# Fitting a minibinder to a Halobacillus acetyltransferase

The surface this binder covers combines helices, strands and loops, with hydrophobic side chains lying alongside charged ones. It belongs to a RimJ/RimL family protein N-acetyltransferase from Halobacillus, which the 90-residue minibinder meets mainly through its third and fourth helices.

Target sequence: MIRMAEVCDASDYRDLIENLEAESDFLLFGKGERKSTIEQVEGLIQKVEKEENSTIFLSELNGEVIGHVTVFGGGAPRILHTASVITGVLKEFHGQGSAKELFLRLFEWAEEKGVIRLELTVMVHNERAVHFYEGMGFEKEGVKRQSLIVSGRPVDEYVMAKILV

Starting binder: MTKEEMIEKAGKALAESLKSENTKEELARIEAEVKAFAEANGKTPNEFDFLMFQVKEIYAEEAYKMGLEEPAKKADYEAQAYLKHLLFGL

Backbone model:
Amino acid sequence: MIRMAEVCDASDYRDLIENLEAESDFLLFGKGERKSTIEQVEGLIQKVEKEENSTIFLSELNGEVIGHVTVFGGGAPRILHTASVITGVLKEFHGQGSAKELFLRLFEWAEEKGVIRLELTVMVHNERAVHFYEGMGFEKEGVKRQSLIVSGRPVDEYVMAKILV
Amino acid sequence: MTKEEMIEKAGKALAESLKSENTKEELARIEAEVKAFAEANGKTPNEFDFLMFQVKEIYAEEAYKMGLEEPAKKADYEAQAYLKHLLFGL
Repeated sequence: MIRMAEVCDASDYRDLIENLEAESDFLLFGKGERKSTIEQVEGLIQKVEKEENSTIFLSELNGEVIGHVTVFGGGAPRILHTASVITGVLKEFHGQGSAKELFLRLFEWAEEKGVIRLELTVMVHNERAVHFYEGMGFEKEGVKRQSLIVSGRPVDEYVMAKILV
Repeated sequence: MTKEEMIEKAGKALAESLKSENTKEELARIEAEVKAFAEANGKTPNEFDFLMFQVKEIYAEEAYKMGLEEPAKKADYEAQAYLKHLLFGL
């Protein structure tokens, strides 16, 4: 089930983000590298609720929040039509179509809100994610060379975008 | 001065600076004050970001009350940016 996050979801959303960081080498932060409080996460949810071009979608399975799409809209007149996207689904729940459901809801929402350009970055060696994004209609626009250091090694990222219209 | 009092004072001072067009200088002063407060009272790397978010919320609210919609809307997105950085490092 895909639904918009509400402030009461702050604990579950925070736990999801922390668990994703603990199990993945493909996120900016690794296990235990940063910690947020419930109040801080509540603030984020409240803020995206107020903004027309920002939101959070949650994937829920059997009462458990297992994935998200977090959308940060552009903050100036010339970029109000744009948004950056962050997503993750817990590894235990991969292969069940949850990421596809999240992105299909995201596209429906983006069309409703007049968001035309969705953009993201992804580590170039994260082949599963790259193939998924391409399957959802994202196209590579470039490479951010050595934009991260992961386990002491520089990592490149693709910049990918989908244009809705 | 409590955290809440510092946040409210800082946000209102930033909004007041719109009247004299010295917002860049006032922002720099407030950022330094918030950083010092965070270092003195908070132990997490996120405390500065959250305090700045709260300052920007008051700033936006005050700017809306002044009828300054463009600065207020910009402040709202700046507040969001602090939370984005807080949670995702972006």

Every structure and outcome here is a computed prediction, untested by experiment. Each mutant is made from and compared with the reference, the best binder so far.

## Along helix 4

Binder Leu86 rests against target Gln40, and its backbone hydrogen-bonds to target Arg34. What does Leu86Lys do to complex formation?

Prediction: Complex formation is strongly disfavoured. No reliable pose emerges, perhaps because lysine brings positive charge close to that arginine.

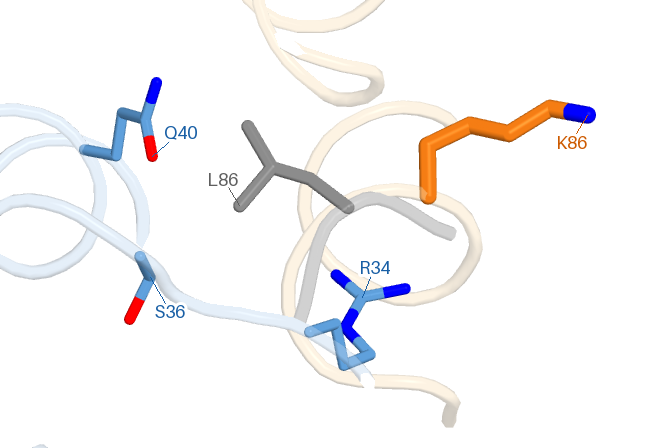
Leu86Lys laid onto the reference pose, with the old side chain gray, the new one orange, and target Arg34, Ser36 and Gln40 blue. Dashes in these pictures mark polar contacts in a single prediction; some don't hold up in repeat predictions, and the text doesn't count them.

Binder Tyr77 touches target Glu51, Asn53 and the loop around Gly75, while binder Phe88 sits among target Ile17, His68, Thr70, Phe72 and Ile86. Is Tyr77Phe+Phe88Tyr expected to retain less affinity than the reference?

Prediction: Yes, far less. The binder's placement becomes uncertain. Removing one hydroxyl forfeits a hydrogen bond to target Asn53, and adding the other may bury a polar group; either could be responsible.

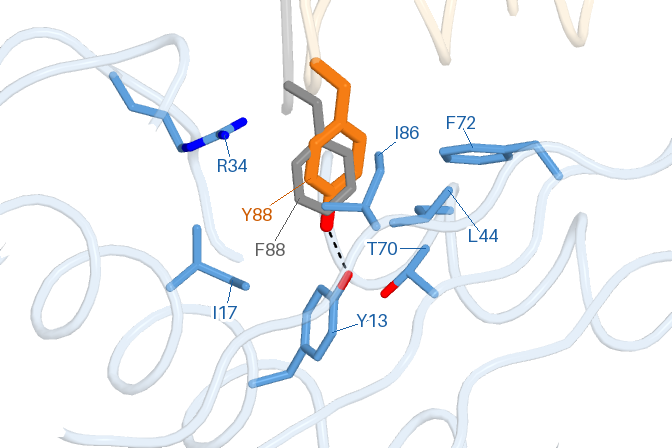
Phe88Tyr with target Tyr13, Ile17, Thr70, Phe72 and Ile86.

Binder Leu83 lies against target Leu44 and Lys47. Does Leu83Ile make a weaker binder in the prediction?

Prediction: Not weaker; stronger, in fact, and this mutant becomes the reference. Ile83 contacts target Gly43 and Leu44. Binder Pro45 gains contacts with target Lys35 and Gln40, and binder Gln80 trades target Lys47 and Ser54 for a hydrogen bond to the Gly73 backbone. Branching nearer the backbone may let the helix settle differently.

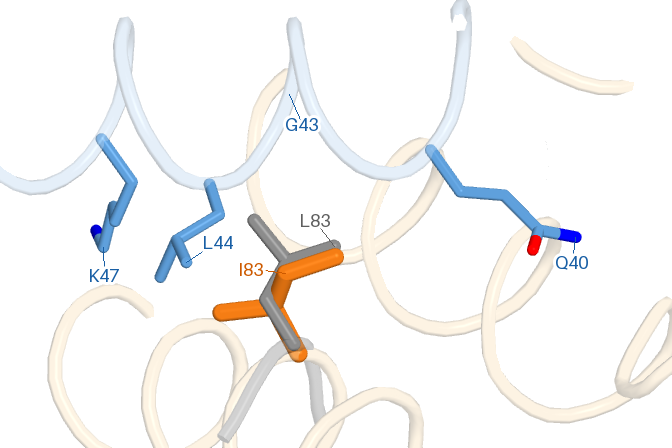
Leu83Ile with target Gln40, Gly43, Leu44 and Lys47.

With Ile83 carried forward, would Leu86Tyr, which replaces the leucine beside target Gln40, hurt the modelled grip?

Prediction: Yes, it would weaken binding greatly. The complex has no dependable arrangement, suggesting that the ring fits poorly in leucine's space.

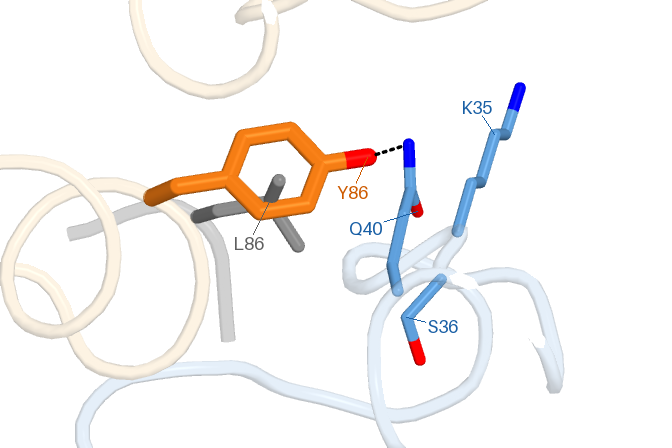
Leu86Tyr with target Lys35, Ser36 and Gln40.

Binder Gln80 touches target Phe72 and hydrogen-bonds to Glu51 and Gly73; the binder's terminal Leu90 meets target Ile86. Does Gln80Lys+Leu90Phe compromise recognition?

Prediction: Yes, recognition is compromised. Lys80 keeps those partners, forms a salt bridge with target Glu51 and touches Lys47, while Phe90 still meets target Ile86. These contacts do not explain the loss, and neither mutation can be singled out.

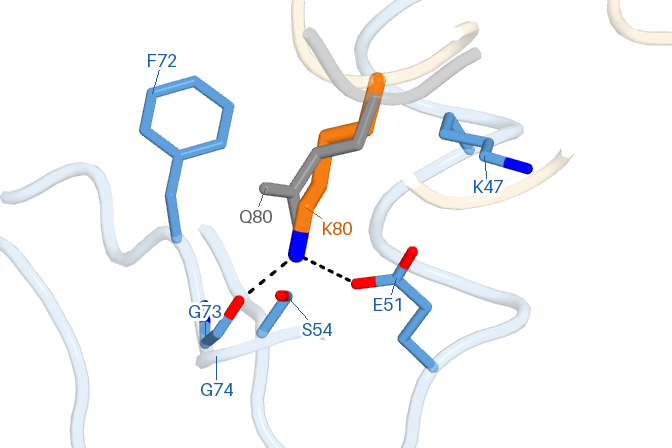
Gln80Lys with target Lys47, Glu51, Phe72 and Gly73.

## Around target Lys47

Binder Ala79 only grazes target Lys47. Is Ala79Val expected to outperform the reference at binding?

Prediction: No, it underperforms by a wide margin. No clear binding mode remains. Valine is bulkier and less suited to a helix than alanine, and either property could matter.

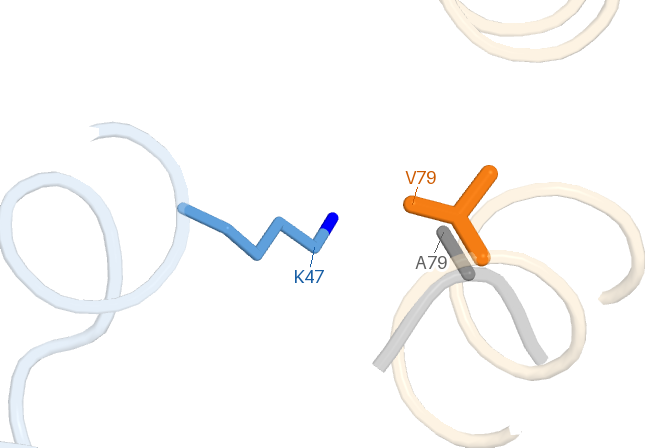
Ala79Val with target Lys47.

Binder Phe53 covers target Gly43 and Lys47. How does Phe53Gln affect complex formation?

Prediction: Complex formation is heavily disfavoured, and the pose is unresolved. A flat ring can cover the space over a glycine and the hydrocarbon stem of a lysine, which polar glutamine probably does poorly.

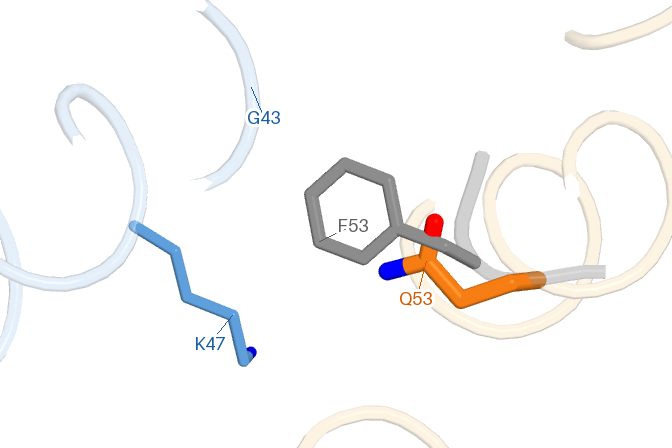
Phe53Gln with target Gly43 and Lys47.

Ala79Tyr puts a ring in place of the methyl group near target Lys47. Does this mutant retain less computed affinity?

Prediction: Yes, much less. It cannot be placed reliably, and together with the valine result this suggests there is little room here.

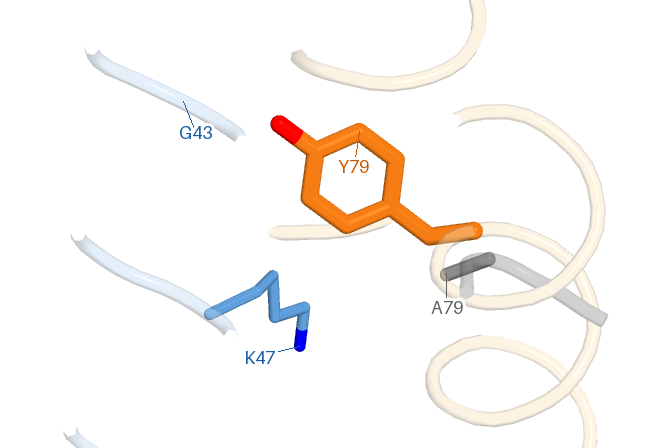
Ala79Tyr with target Gly43 and Lys47.

## Beside the target's Arg34 loop

Binder His85 hydrogen-bonds through its backbone to target Arg34. Might His85Phe make a weaker binder in the prediction?

Prediction: Yes, a far weaker one. Phe85 has no lasting target contact. Although binder Leu87 gains a backbone hydrogen bond to target Arg34, binder Pro45 and Asn46 lose hydrogen bonds to target Gln40 and Lys35, respectively, suggesting a wider shift.

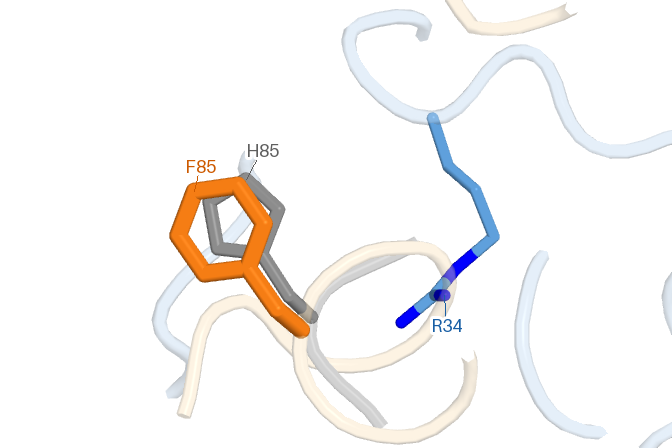
His85Phe with target Arg34.

Would His85Glu, an acid at that same contact with target Arg34, hurt the modelled grip?

Prediction: Yes, severely. The backbone bond survives and binder Lys3 pairs with target Glu39, but hydrogen bonds from binder Asn46 to target Arg34 and binder Lys84 to target Ser84 disappear. Both replacements disturb other positions, so histidine may help hold the binder's shape.

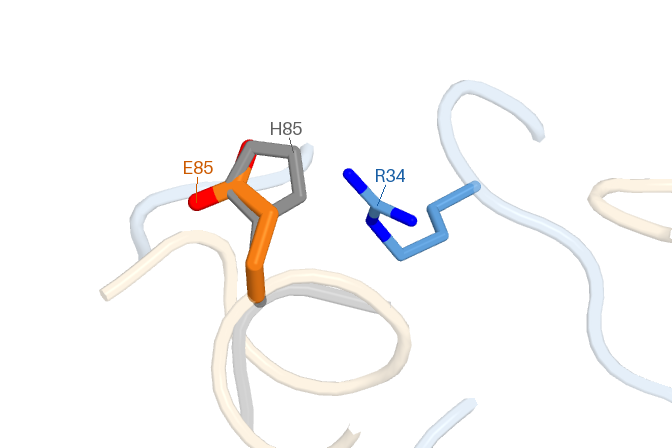
His85Glu with target Arg34.

Binder Pro45 touches target Lys35 and Thr37, with a backbone hydrogen bond to Gln40. Binder Lys84 lies on target Phe72 and hydrogen-bonds to Ser84. Does Pro45Glu+Lys84Glu compromise recognition?

Prediction: Yes, badly. No trustworthy pose is found. A looser loop, the charge reversal or both could be the cause.

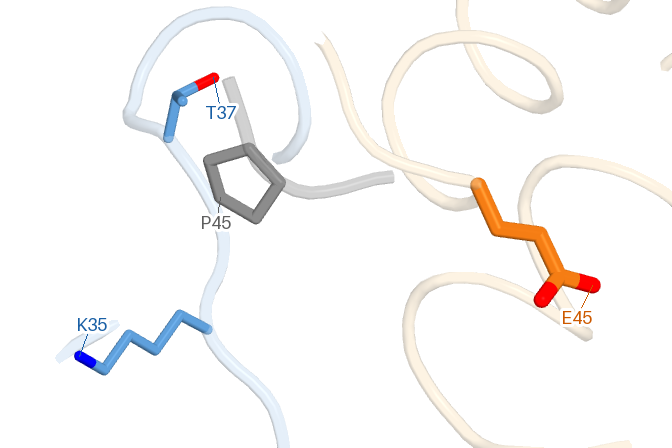
Pro45Glu laid onto the reference pose, with target Lys35 and Thr37.

## The target's strands and glycine loop

Binder Phe88 nestles among target Ile17, Thr70, Phe72 and Ile86. Is Phe88Met expected to outperform the reference?

Prediction: No, it falls far short. Its position on the target is uncertain. Methionine is hydrophobic too, so this site probably needs the ring's breadth and rigidity as well.

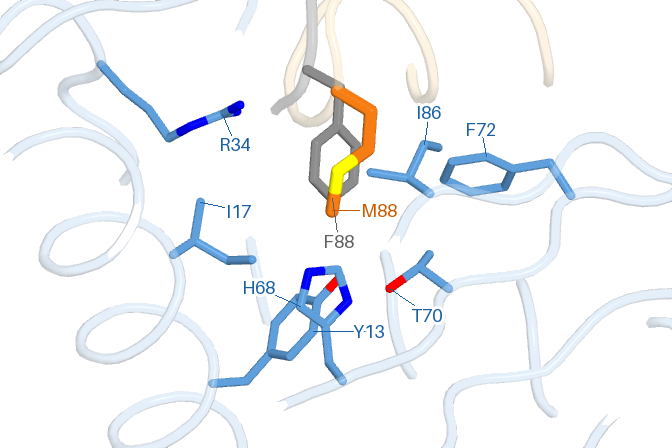
Phe88Met with target Ile17, His68, Thr70, Phe72 and Ile86.

In the reference, binder Tyr77 lies across target Gly74, Gly75 and Ile79. What does Tyr77Trp do to complex formation?

Prediction: Complex formation is about unchanged, and the reference stays. Trp77 touches target Gly75 and Ile79, while binder Lys84 loses its hydrogen bond to target Ser84. Either ring seems able to cover this loop.

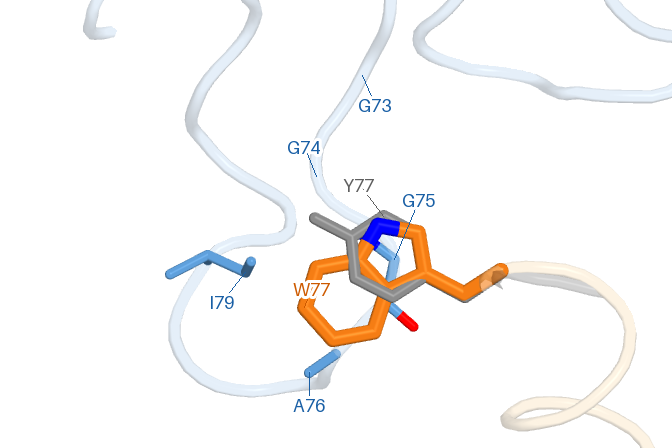
Tyr77Trp with target Gly74, Gly75 and Ile79.

Tyr77Asp+Ala79Glu changes both the ring on that loop and the alanine near target Lys47. Does it retain less computed affinity?

Prediction: Yes, far less, with no settled pose. Losing the ring may matter, as may enlarging binder position 79, but the effects cannot be separated.

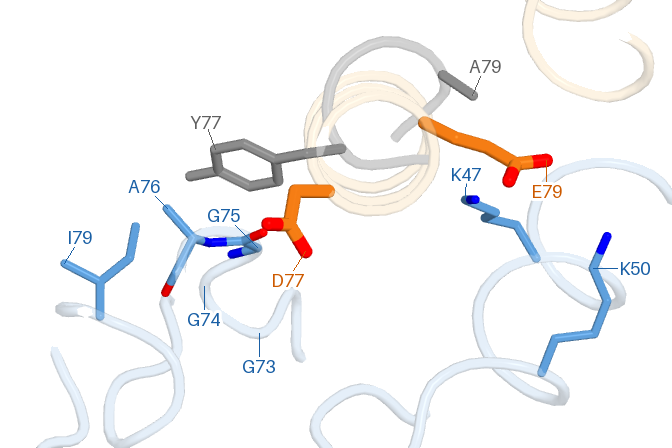
Tyr77Asp+Ala79Glu laid onto the reference pose, with target Lys47, Lys50, Gly74, Gly75 and Ile79.

## From target Gln40 across to Phe72

Leu86His replaces the leucine that contacts target Gln40 and Arg34. Is the result expected to be a weaker binder?

Prediction: Yes, much weaker. It finds no convincing orientation. With lysine, tyrosine and histidine all faring poorly, the position appears to prefer leucine's nonpolar, aliphatic shape.

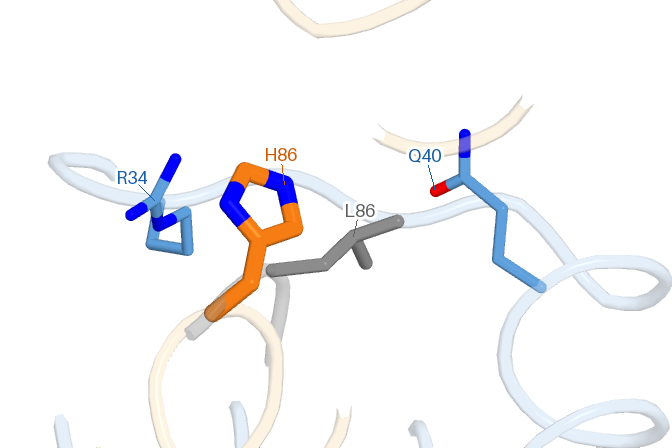
Leu86His laid onto the reference pose, with target Arg34 and Gln40.

Binder Gln80 reaches target Glu51 and Gly73, and both it and binder Phe88 touch target Phe72. Would Gln80Asn+Phe88Tyr hurt the modelled grip?

Prediction: Yes, greatly, leaving the complex ill defined. Both mutants containing Phe88Tyr fare badly, which casts suspicion on the hydroxyl, but neither isolates it. Asparagine may also be too short for glutamine's hydrogen bonds.

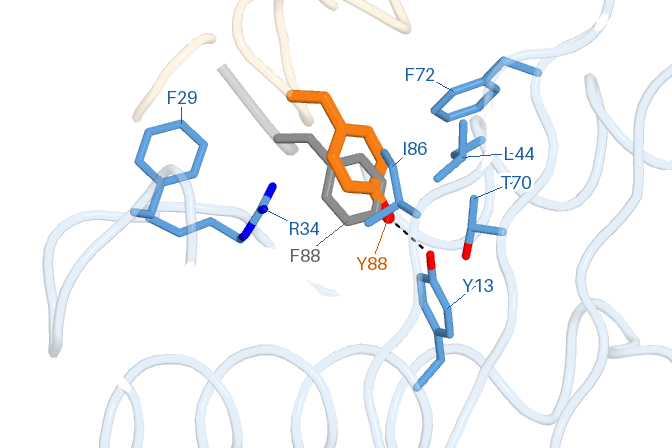
Phe88Tyr with target Tyr13, Phe29, Thr70, Phe72 and Ile86.

Binder Phe50 leans on target Glu39 and Gln40, and binder Leu87 on target Val41 and Leu44. Does Phe50Tyr+Leu87Ile compromise recognition?

Prediction: No, recognition improves, and this mutant becomes the reference. Both positions keep their partners. Binder Leu90 gains target Leu28, while binder Pro45 loses its contacts with target Lys35 and Gln40. Tyrosine may suit its polar neighbours, or isoleucine may fit more snugly, but the contacts do not settle which mutation helps.

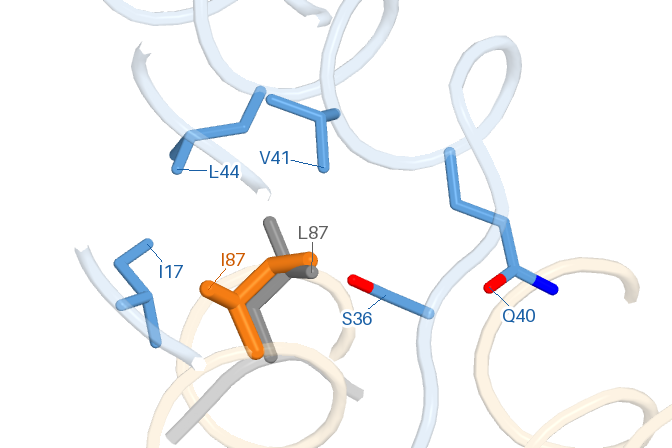
Leu87Ile with target Ile17, Gln40, Val41 and Leu44.

## The whole interface

The best design overall carries Phe50Tyr+Leu83Ile+Leu87Ile. It is predicted to bind better than the starting design, and its interface is modelled with confidence.

Final binder: MTKEEMIEKAGKALAESLKSENTKEELARIEAEVKAFAEANGKTPNEFDYLMFQVKEIYAEEAYKMGLEEPAKKADYEAQAYIKHLIFGL

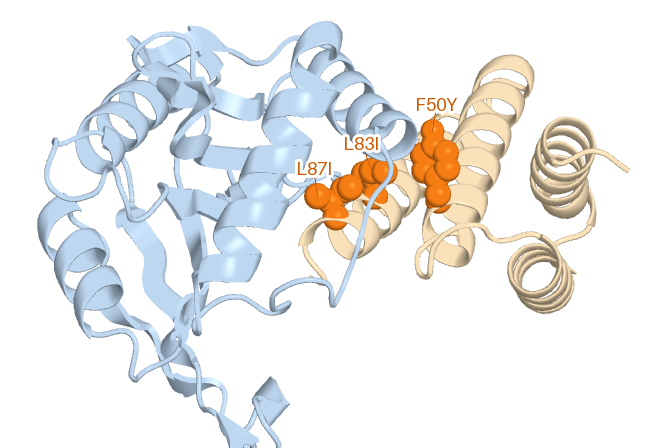
The final complex, with the target pale blue, the binder pale orange, and the side chains from Phe50Tyr+Leu83Ile+Leu87Ile as orange spheres.

The predictions favour a closely fitted hydrophobic face on binder helix 4: Ile83 and Ile87 against target Leu44, Leu86 against target Gln40, and Phe88 among target Ile17, Phe72 and Ile86. Around it they favour aromatic rings, with binder Tyr50 beside target Glu39, binder Phe53 over target Gly43, and tyrosine or tryptophan at binder position 77 on the glycine loop.

Polar contacts complete the modelled interface. Binder Asn46 and Asp49 engage target Arg34, and binder Glu57 and Asp76 pair with target Lys47, although no mutant probes these positions. Binder Gln80 and Lys84 supply hydrogen bonds and look worth keeping, on the evidence of double mutants only.

The predictions argue against enlarging binder Ala79, replacing His85, removing the ring of Phe53 or Phe88, or putting a positive charge or a ring in place of Leu86. What they favour on this surface is a small adjustment of shape that preserves the character of each contact.